Mutating a minibinder against a Mor transcription activator domain-containing protein

The target was a Mor transcription activator domain-containing protein from Oceanidesulfovibrio.

Target sequence: MDAIQQEARHGAGLAPGGSEEMQEWSALDWDALPRGLREIKDLIGPGAALILAEEYGGGQLYVPCRIRESHPLVQLIGHEKVQRLSLAYGGDKLHVPKVDAIERQFRRRRILSLRQTGRSIASLAREFNLTCRRVRQICSA

Starting binder sequence: MSEAVELLARFVERRLGKGGSSRENLARVFFTVAAMVKEEGISREELEEYLEVLREGFGDSVSEEDLEARREALLEEFRASQ

All structures and binding effects described here were computed, and none was measured.

Step 1, Arg10Gln + Phe31Lys + Ala69Ile, was predicted to weaken binding. The binder's Phe31, on helix 2, had rested against the target's Trp25, Leu28, Leu50 and Phe106, while Arg10 only grazed the target and Ala69 made no lasting contact. The variant had no reliable pose. A charged lysine in that hydrophobic patch was the likeliest cause, though it was not tested alone, and the starting sequence remained the best design so far.

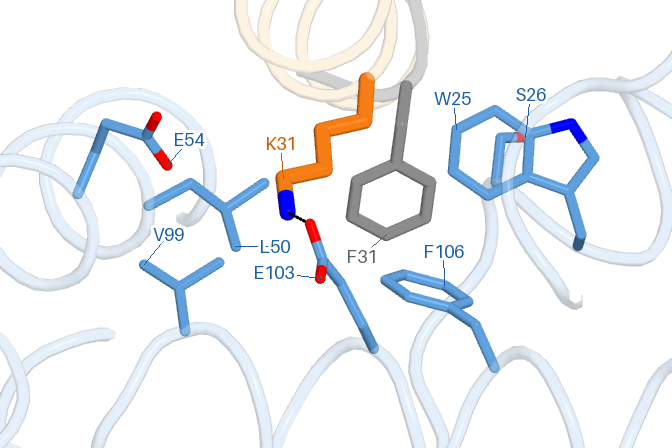
Phe31Lys near the target's Trp25, Leu50 and Phe106, with the old side chain gray, the new one orange and target residues blue. Each close-up shows one of several predicted models, with close polar atoms joined by dashes; the description keeps to bonds found in a majority of the models.

Step 2, Phe11Val + Glu40Gln, was predicted to impair binding and was dropped. Phe11, on helix 1, had covered the target's Ile51 and Glu54, and Glu40 had lain against Pro46 while hydrogen bonding to the backbone of Gly47. Valine has much less reach than phenylalanine, and glutamine accepts hydrogen bonds less strongly than a carboxylate, so either could explain why the placement became uncertain.

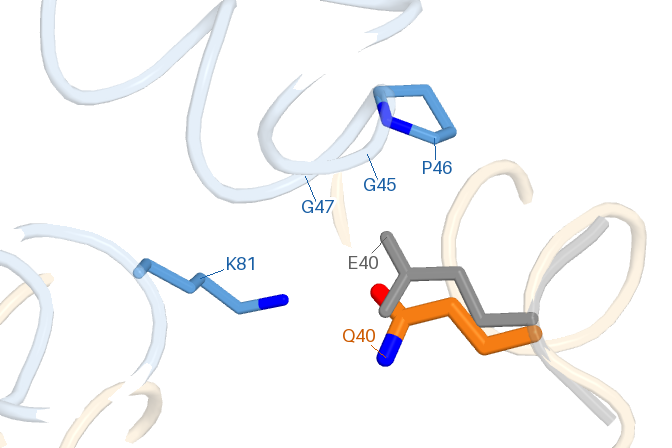
Glu40Gln, overlaid on the earlier pose, beside the target's Pro46 and Gly47.

With Phe31Lys + Asp66Tyr in step 3, predicted affinity was lower, and neither mutation was kept. Asp66, on helix 4, had no regular partner on the target. As in step 1, no dependable pose emerged, and the shared lysine again suggested a cost to replacing the ring that covered the target's Trp25 and Phe106.

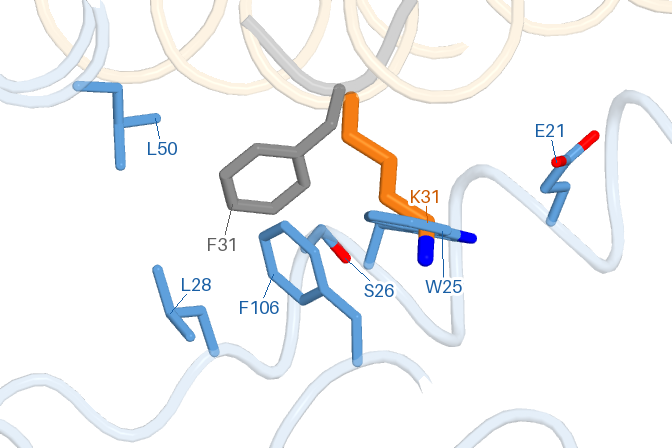
Phe31Lys, overlaid on the earlier pose, near the target's Trp25, Leu28, Leu50 and Phe106.

Step 4, Asp66Glu, left predicted binding essentially unchanged and was not adopted. Neither acid engaged the target consistently. The binder moved, bringing its Ala34 against the target's Trp25 and taking its Thr32 off Ile51, with no apparent net benefit.

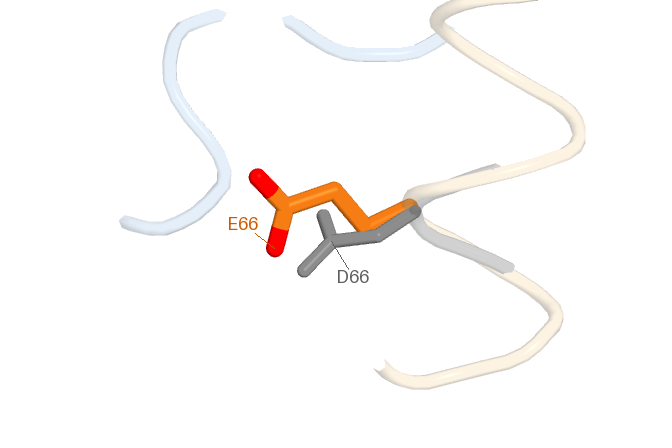
Asp66Glu, with the old binder overlaid on the new pose and no target residue near enough to draw.

In step 5, Glu3Lys + Ala35Gly was predicted to destabilize the complex and was discarded. The binder's Glu3 had sat near the target's Glu80, so lysine might have relieved a repulsion, yet the model could not place the variant with confidence. Ala35 had touched the target's Pro46. Glycine removes that methyl group and favors helices less, which may have outweighed any electrostatic gain.

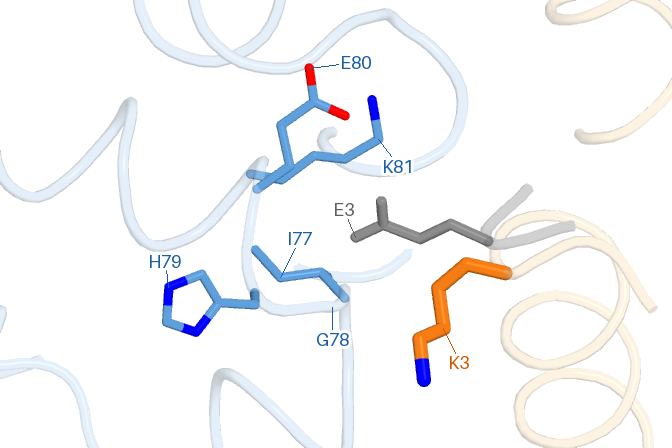
Glu3Lys, overlaid on the earlier pose, near the target's Glu80 and Lys81.

The variant from step 6, Leu7Glu + Ala35Leu + Glu65Arg, was expected to be a weaker binder and was set aside. Leu7 had nestled among the target's Ala48, Ile51 and Ile77, a poor environment for a carboxylate, and leucine at binder position 35 may have crowded Pro46. Glu65 had no persistent contact. Without a trustworthy pose, the effects could not be separated.

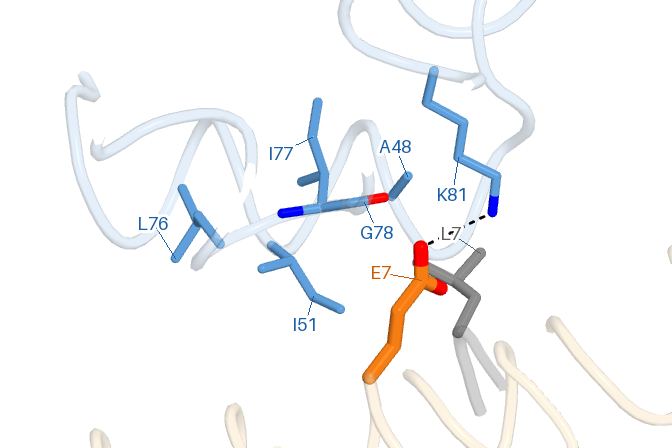
Leu7Glu among the target's Ala48, Ile51 and Ile77.

Step 7, Glu3Ser + Arg14Met, made little difference to predicted affinity, so the starting design stayed. Serine removed the charge near the target's Glu80 but found no partner. Methionine traded Arg14's salt bridge to the target's Glu55 for packing against Glu55 and Leu76, while the binder's Arg10 settled onto Leu76 and hydrogen bonded to the Val74 backbone. These gains may have offset the lost ion pair.

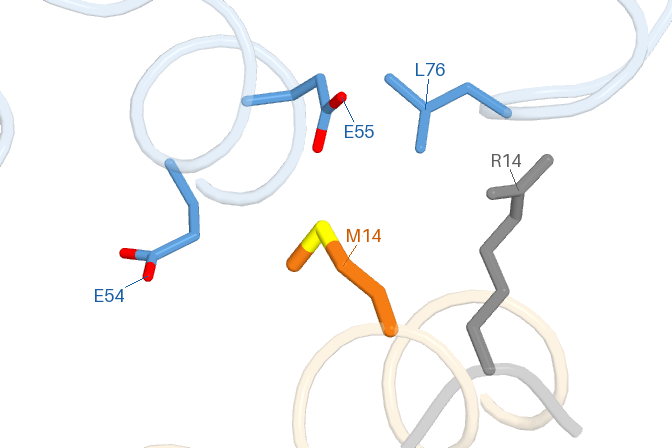
Arg14Met beside the target's Glu54, Glu55 and Leu76.

Predicted affinity fell in step 8, Glu3Gln + Arg28Glu + Ala35Ser, and the mutations were abandoned. The binder's Arg28 had bridged the target's Glu54 and Glu103. Reversing its charge would put an acid between acids, a plausible reason that no clear pose was found, although the polar serine by the target's Pro46 could also have contributed.

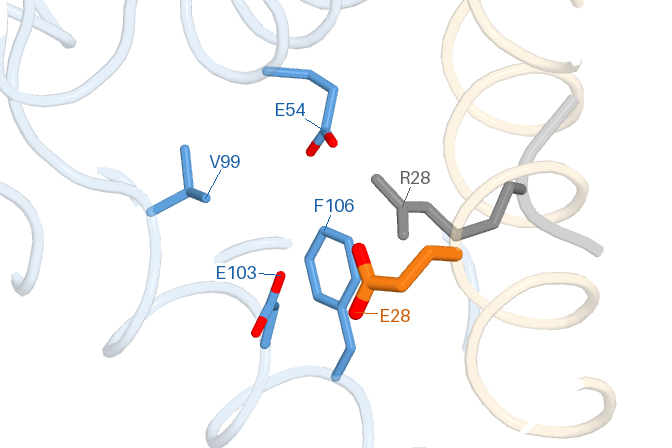
Arg28Glu near the target's Glu54 and Glu103.

Step 9, Arg23Val + Glu40Val, was predicted to weaken binding and went no further. Arg23 had only brushed the target's Glu127, whereas Glu40 had hydrogen bonded to the Gly47 backbone, which a valine side chain cannot do. The pose was again unresolved, consistent with a preference for glutamate there, though valine's low helix propensity might have mattered at either site.

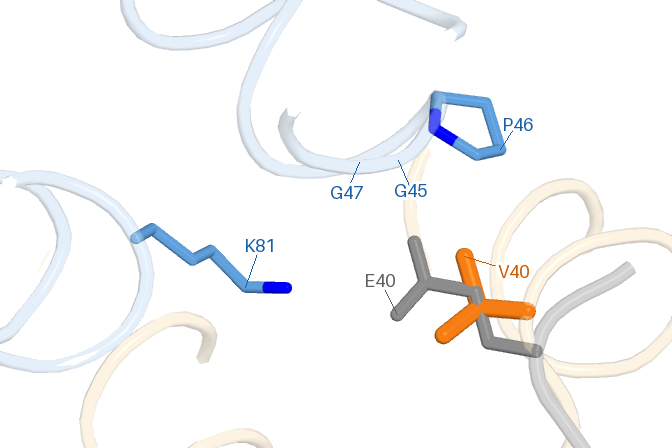
Glu40Val, overlaid on the earlier pose, beside the target's Pro46 and Gly47.

Step 10, Arg15Asn, was predicted to impair binding and was rejected. The binder's Arg15 had formed a salt bridge with the target's Glu54, and the short, neutral asparagine left the complex without a convincing arrangement. Because this was a single mutation, the loss belonged to position 15, which probably needed a long, positive side chain.

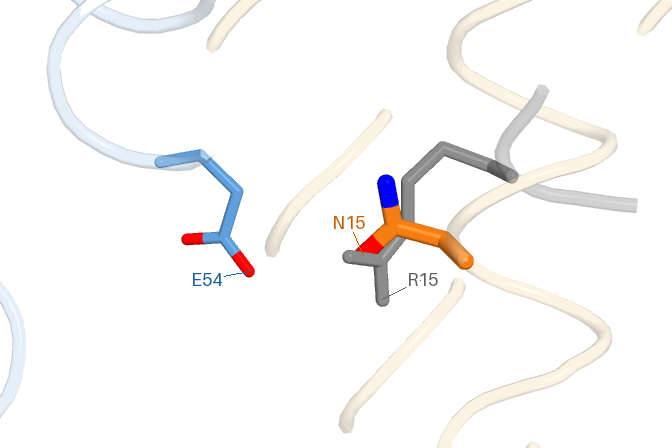
Arg15Asn near the target's Glu54.

Arg10Ala + Arg14His + Phe31Ile, in step 11, was expected to give a weaker binder and was not retained. Histidine would hardly maintain Arg14's salt bridge to the target's Glu55, but methionine had been tolerated there in step 7. Isoleucine, though hydrophobic, lacks the flat face Phe31 had offered to the target's Trp25 and Phe106. With Arg10 also truncated and the pose uncertain, no single cause could be assigned.

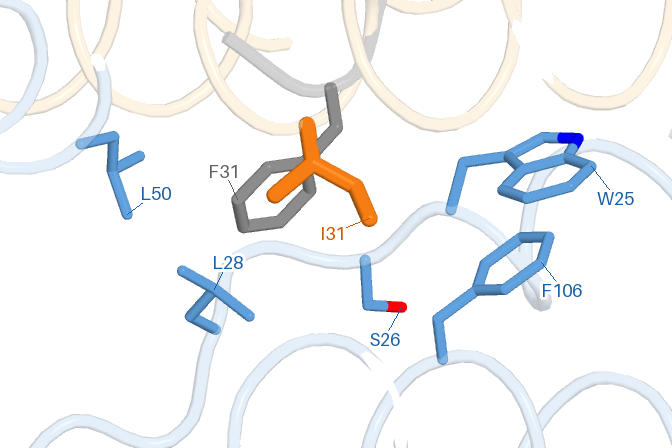
Phe31Ile near the target's Trp25, Leu28, Leu50 and Phe106.

For step 12, Lys18Arg + Asp66Ile, predicted affinity was lower, and the pair was dropped. Lys18 had paired with the target's Glu54, as arginine could in principle, and Asp66 had stayed clear of the interface. The earlier contacts did not explain why this variant lacked a well-defined pose.

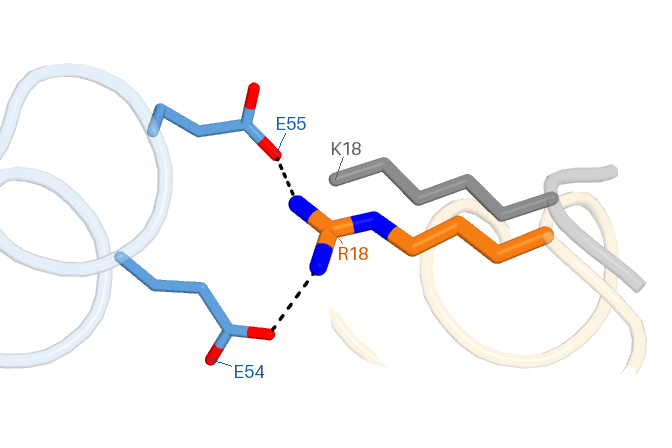
Lys18Arg near the target's Glu54 and Glu55.

Step 13, Leu7Asn + Arg10Ala, was predicted to destabilize the complex and was discarded. Asparagine put a polar amide where Leu7 had met the target's Ala48, Ile51 and Ile77, and alanine removed Arg10's light touch on the stretch around Leu76. The binder could no longer be placed reliably, perhaps mainly through the loss of hydrophobic packing.

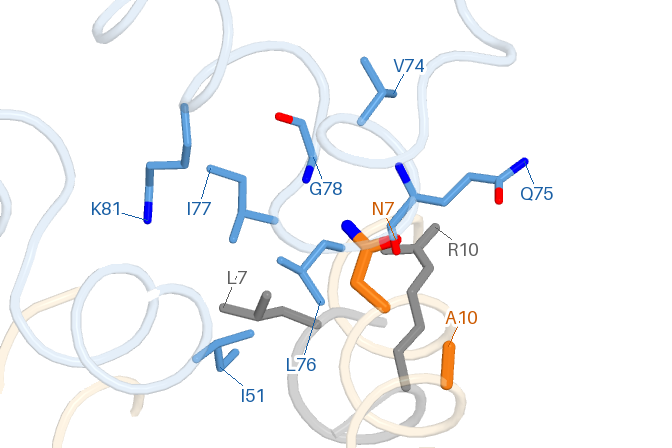
Leu7Asn and Arg10Ala near the target's Ile51, Leu76 and Ile77.

In step 14, Arg10Leu + Met36Leu was predicted to weaken binding, and neither was kept. Met36 had lain over the target's Gly47, where a branched leucine might fit less easily than flexible methionine. No firm pose was obtained, as with every Arg10 replacement so far, but that arginine had never been changed alone.

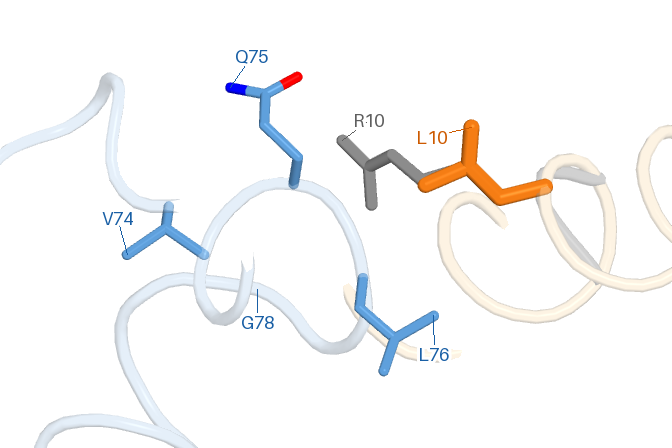
Arg10Leu, overlaid on the earlier pose, near the target's Val74, Gln75 and Leu76.

Step 15, Glu3Arg + Leu7Phe + Phe31Ile, lowered predicted affinity, leaving the starting design in place. Arginine could have complemented the target's Glu80, but phenylalanine may have been too bulky for Leu7's site by Ile51 and Ile77, and isoleucine again removed the ring at binder position 31. The binding geometry was too uncertain to distinguish these possibilities.

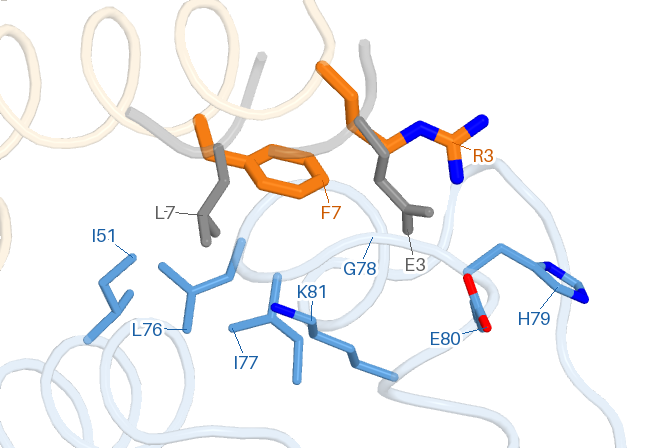
Leu7Phe and Glu3Arg near the target's Ile51, Ile77, Glu80 and Lys81.

Step 16, Lys38Arg, was predicted to strengthen binding greatly and became the best design so far. Lysine, on helix 2, had only skimmed the target's Ser26, whereas arginine packed against it. The pose also shifted: the binder's Leu7 reached Gly47, and its Arg10 met Leu76 and hydrogen bonded to the Val74 backbone. The broad guanidinium group may have helped seat the binder, but the local contact seemed too modest to explain so large an effect.

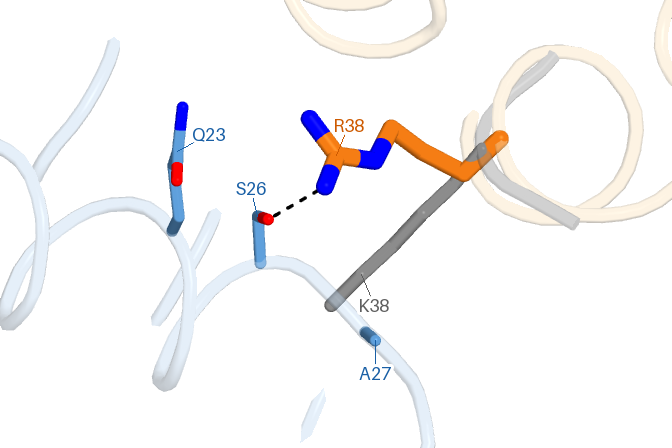
Lys38Arg near the target's Gln23, Ser26 and Ala27, with the old binder overlaid on the new pose.

Added to that design in step 17, Arg15Lys + Glu39Ala was predicted to improve binding, and both were carried forward. Lysine preserved the salt bridges that Arg15 by then made with the target's Glu54 and Glu55, fitting the need for charge inferred in step 10. Glu39 had touched the target's Pro46 and hydrogen bonded to Trp30 and the Leu28 backbone; alanine instead packed against Leu28 and Trp30. As the binder shifted, its Ala35 met Leu50, its Arg38 formed a backbone-to-backbone hydrogen bond with Leu28, and its Glu3 was no longer close to Glu80. A small nonpolar residue may have allowed a snugger fit, although neither mutation was isolated.

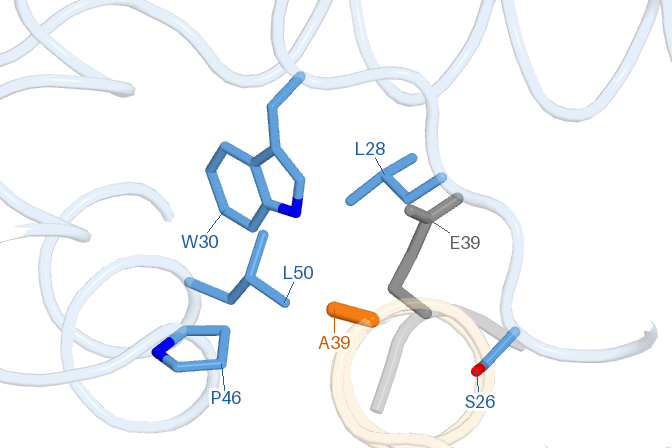
Glu39Ala near the target's Leu28, Trp30 and Pro46, with the old binder overlaid on the new pose.

Step 18, Ala27Met + Phe31Tyr + Ala80Arg, raised predicted affinity further, and all three were kept. Ala27 had by then no stable contact, and methionine reached the target's Phe128. Phe31, which had moved onto the target's Ile102, Glu103 and Phe106, gave way to a tyrosine against Glu103 and Arg107, where a ring with a hydroxyl plausibly suited the charged surroundings. Arg80 made a new contact with the target's Arg109 despite their like charges. In another shift, the binder's Arg23 hydrogen bonded to the Arg126 backbone, its Ala34 met Phe106 and its Arg70 paired with Glu127, while Arg38's backbone hydrogen bond and Ala39's contact with Trp30 were lost. The gain could be credited only to the combination.

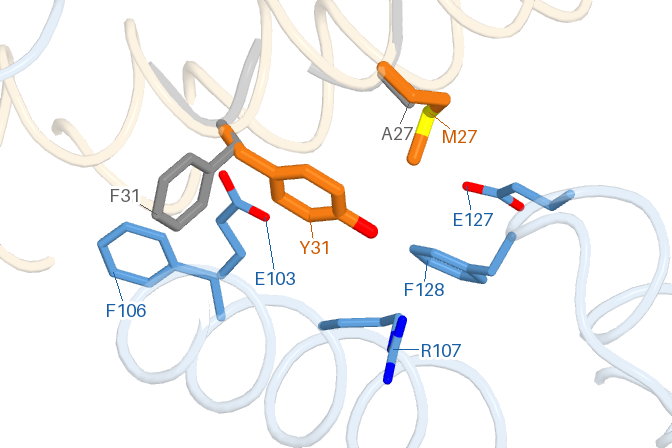
Phe31Tyr and Ala27Met near the target's Glu103, Arg107 and Phe128, with the old binder overlaid on the new pose.

The best design overall carried Arg15Lys + Ala27Met + Phe31Tyr + Lys38Arg + Glu39Ala + Ala80Arg. It had a confidently modelled interface and was expected to be a much stronger binder than the start.

Final binder sequence: MSEAVELLARFVERKLGKGGSSRENLMRVFYTVAAMVRAEGISREELEEYLEVLREGFGDSVSEEDLEARREALLEEFRRSQ

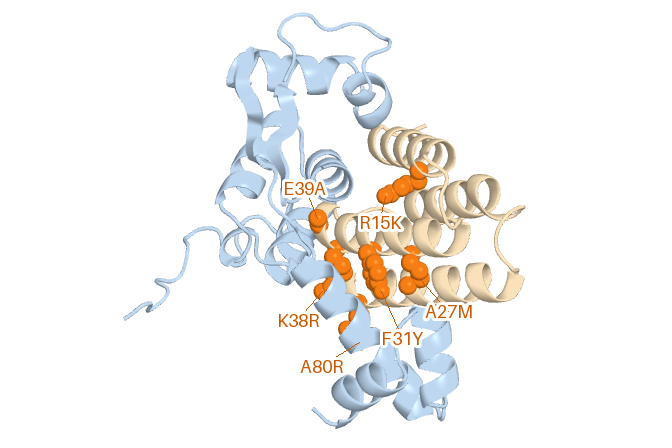
The final complex, with the target pale blue, the binder pale orange and side chains that differ from the start as orange spheres.

The predictions favored a binder that combined hydrophobic packing with positive charge toward the target's acids. On binder helix 1, Leu7 and Phe11 covered the target's Ala48, Ile77 and Ile51, and Arg10 hydrogen bonded to the backbone of Val74 and Gln75. Binder Arg14, Lys15, Lys18 and Arg28 engaged the target's Glu54, Glu55 and Glu103. Position 15 had the clearest support for a long cation, while position 14 tolerated methionine.

On binder helix 2, the predictions favored an aromatic ring at 31, alanine at 35 and 39, methionine at 27 and 36, and glutamate at 40 for the target's Gly47 backbone. Arginine at 38 was the only gain isolated to one mutation, and it ended against the target's Phe106 rather than Ser26. Helix 4 added contacts with the target's Glu127, Phe106, Arg109 and Arg110. Changes to avoid included a short, neutral residue at binder position 15 and, less certainly because they came with other mutations, polar or bulkier residues at 7, an acid at 28, loss of the ring at 11 or 31, and replacement of Arg10, Ala35 or Glu40.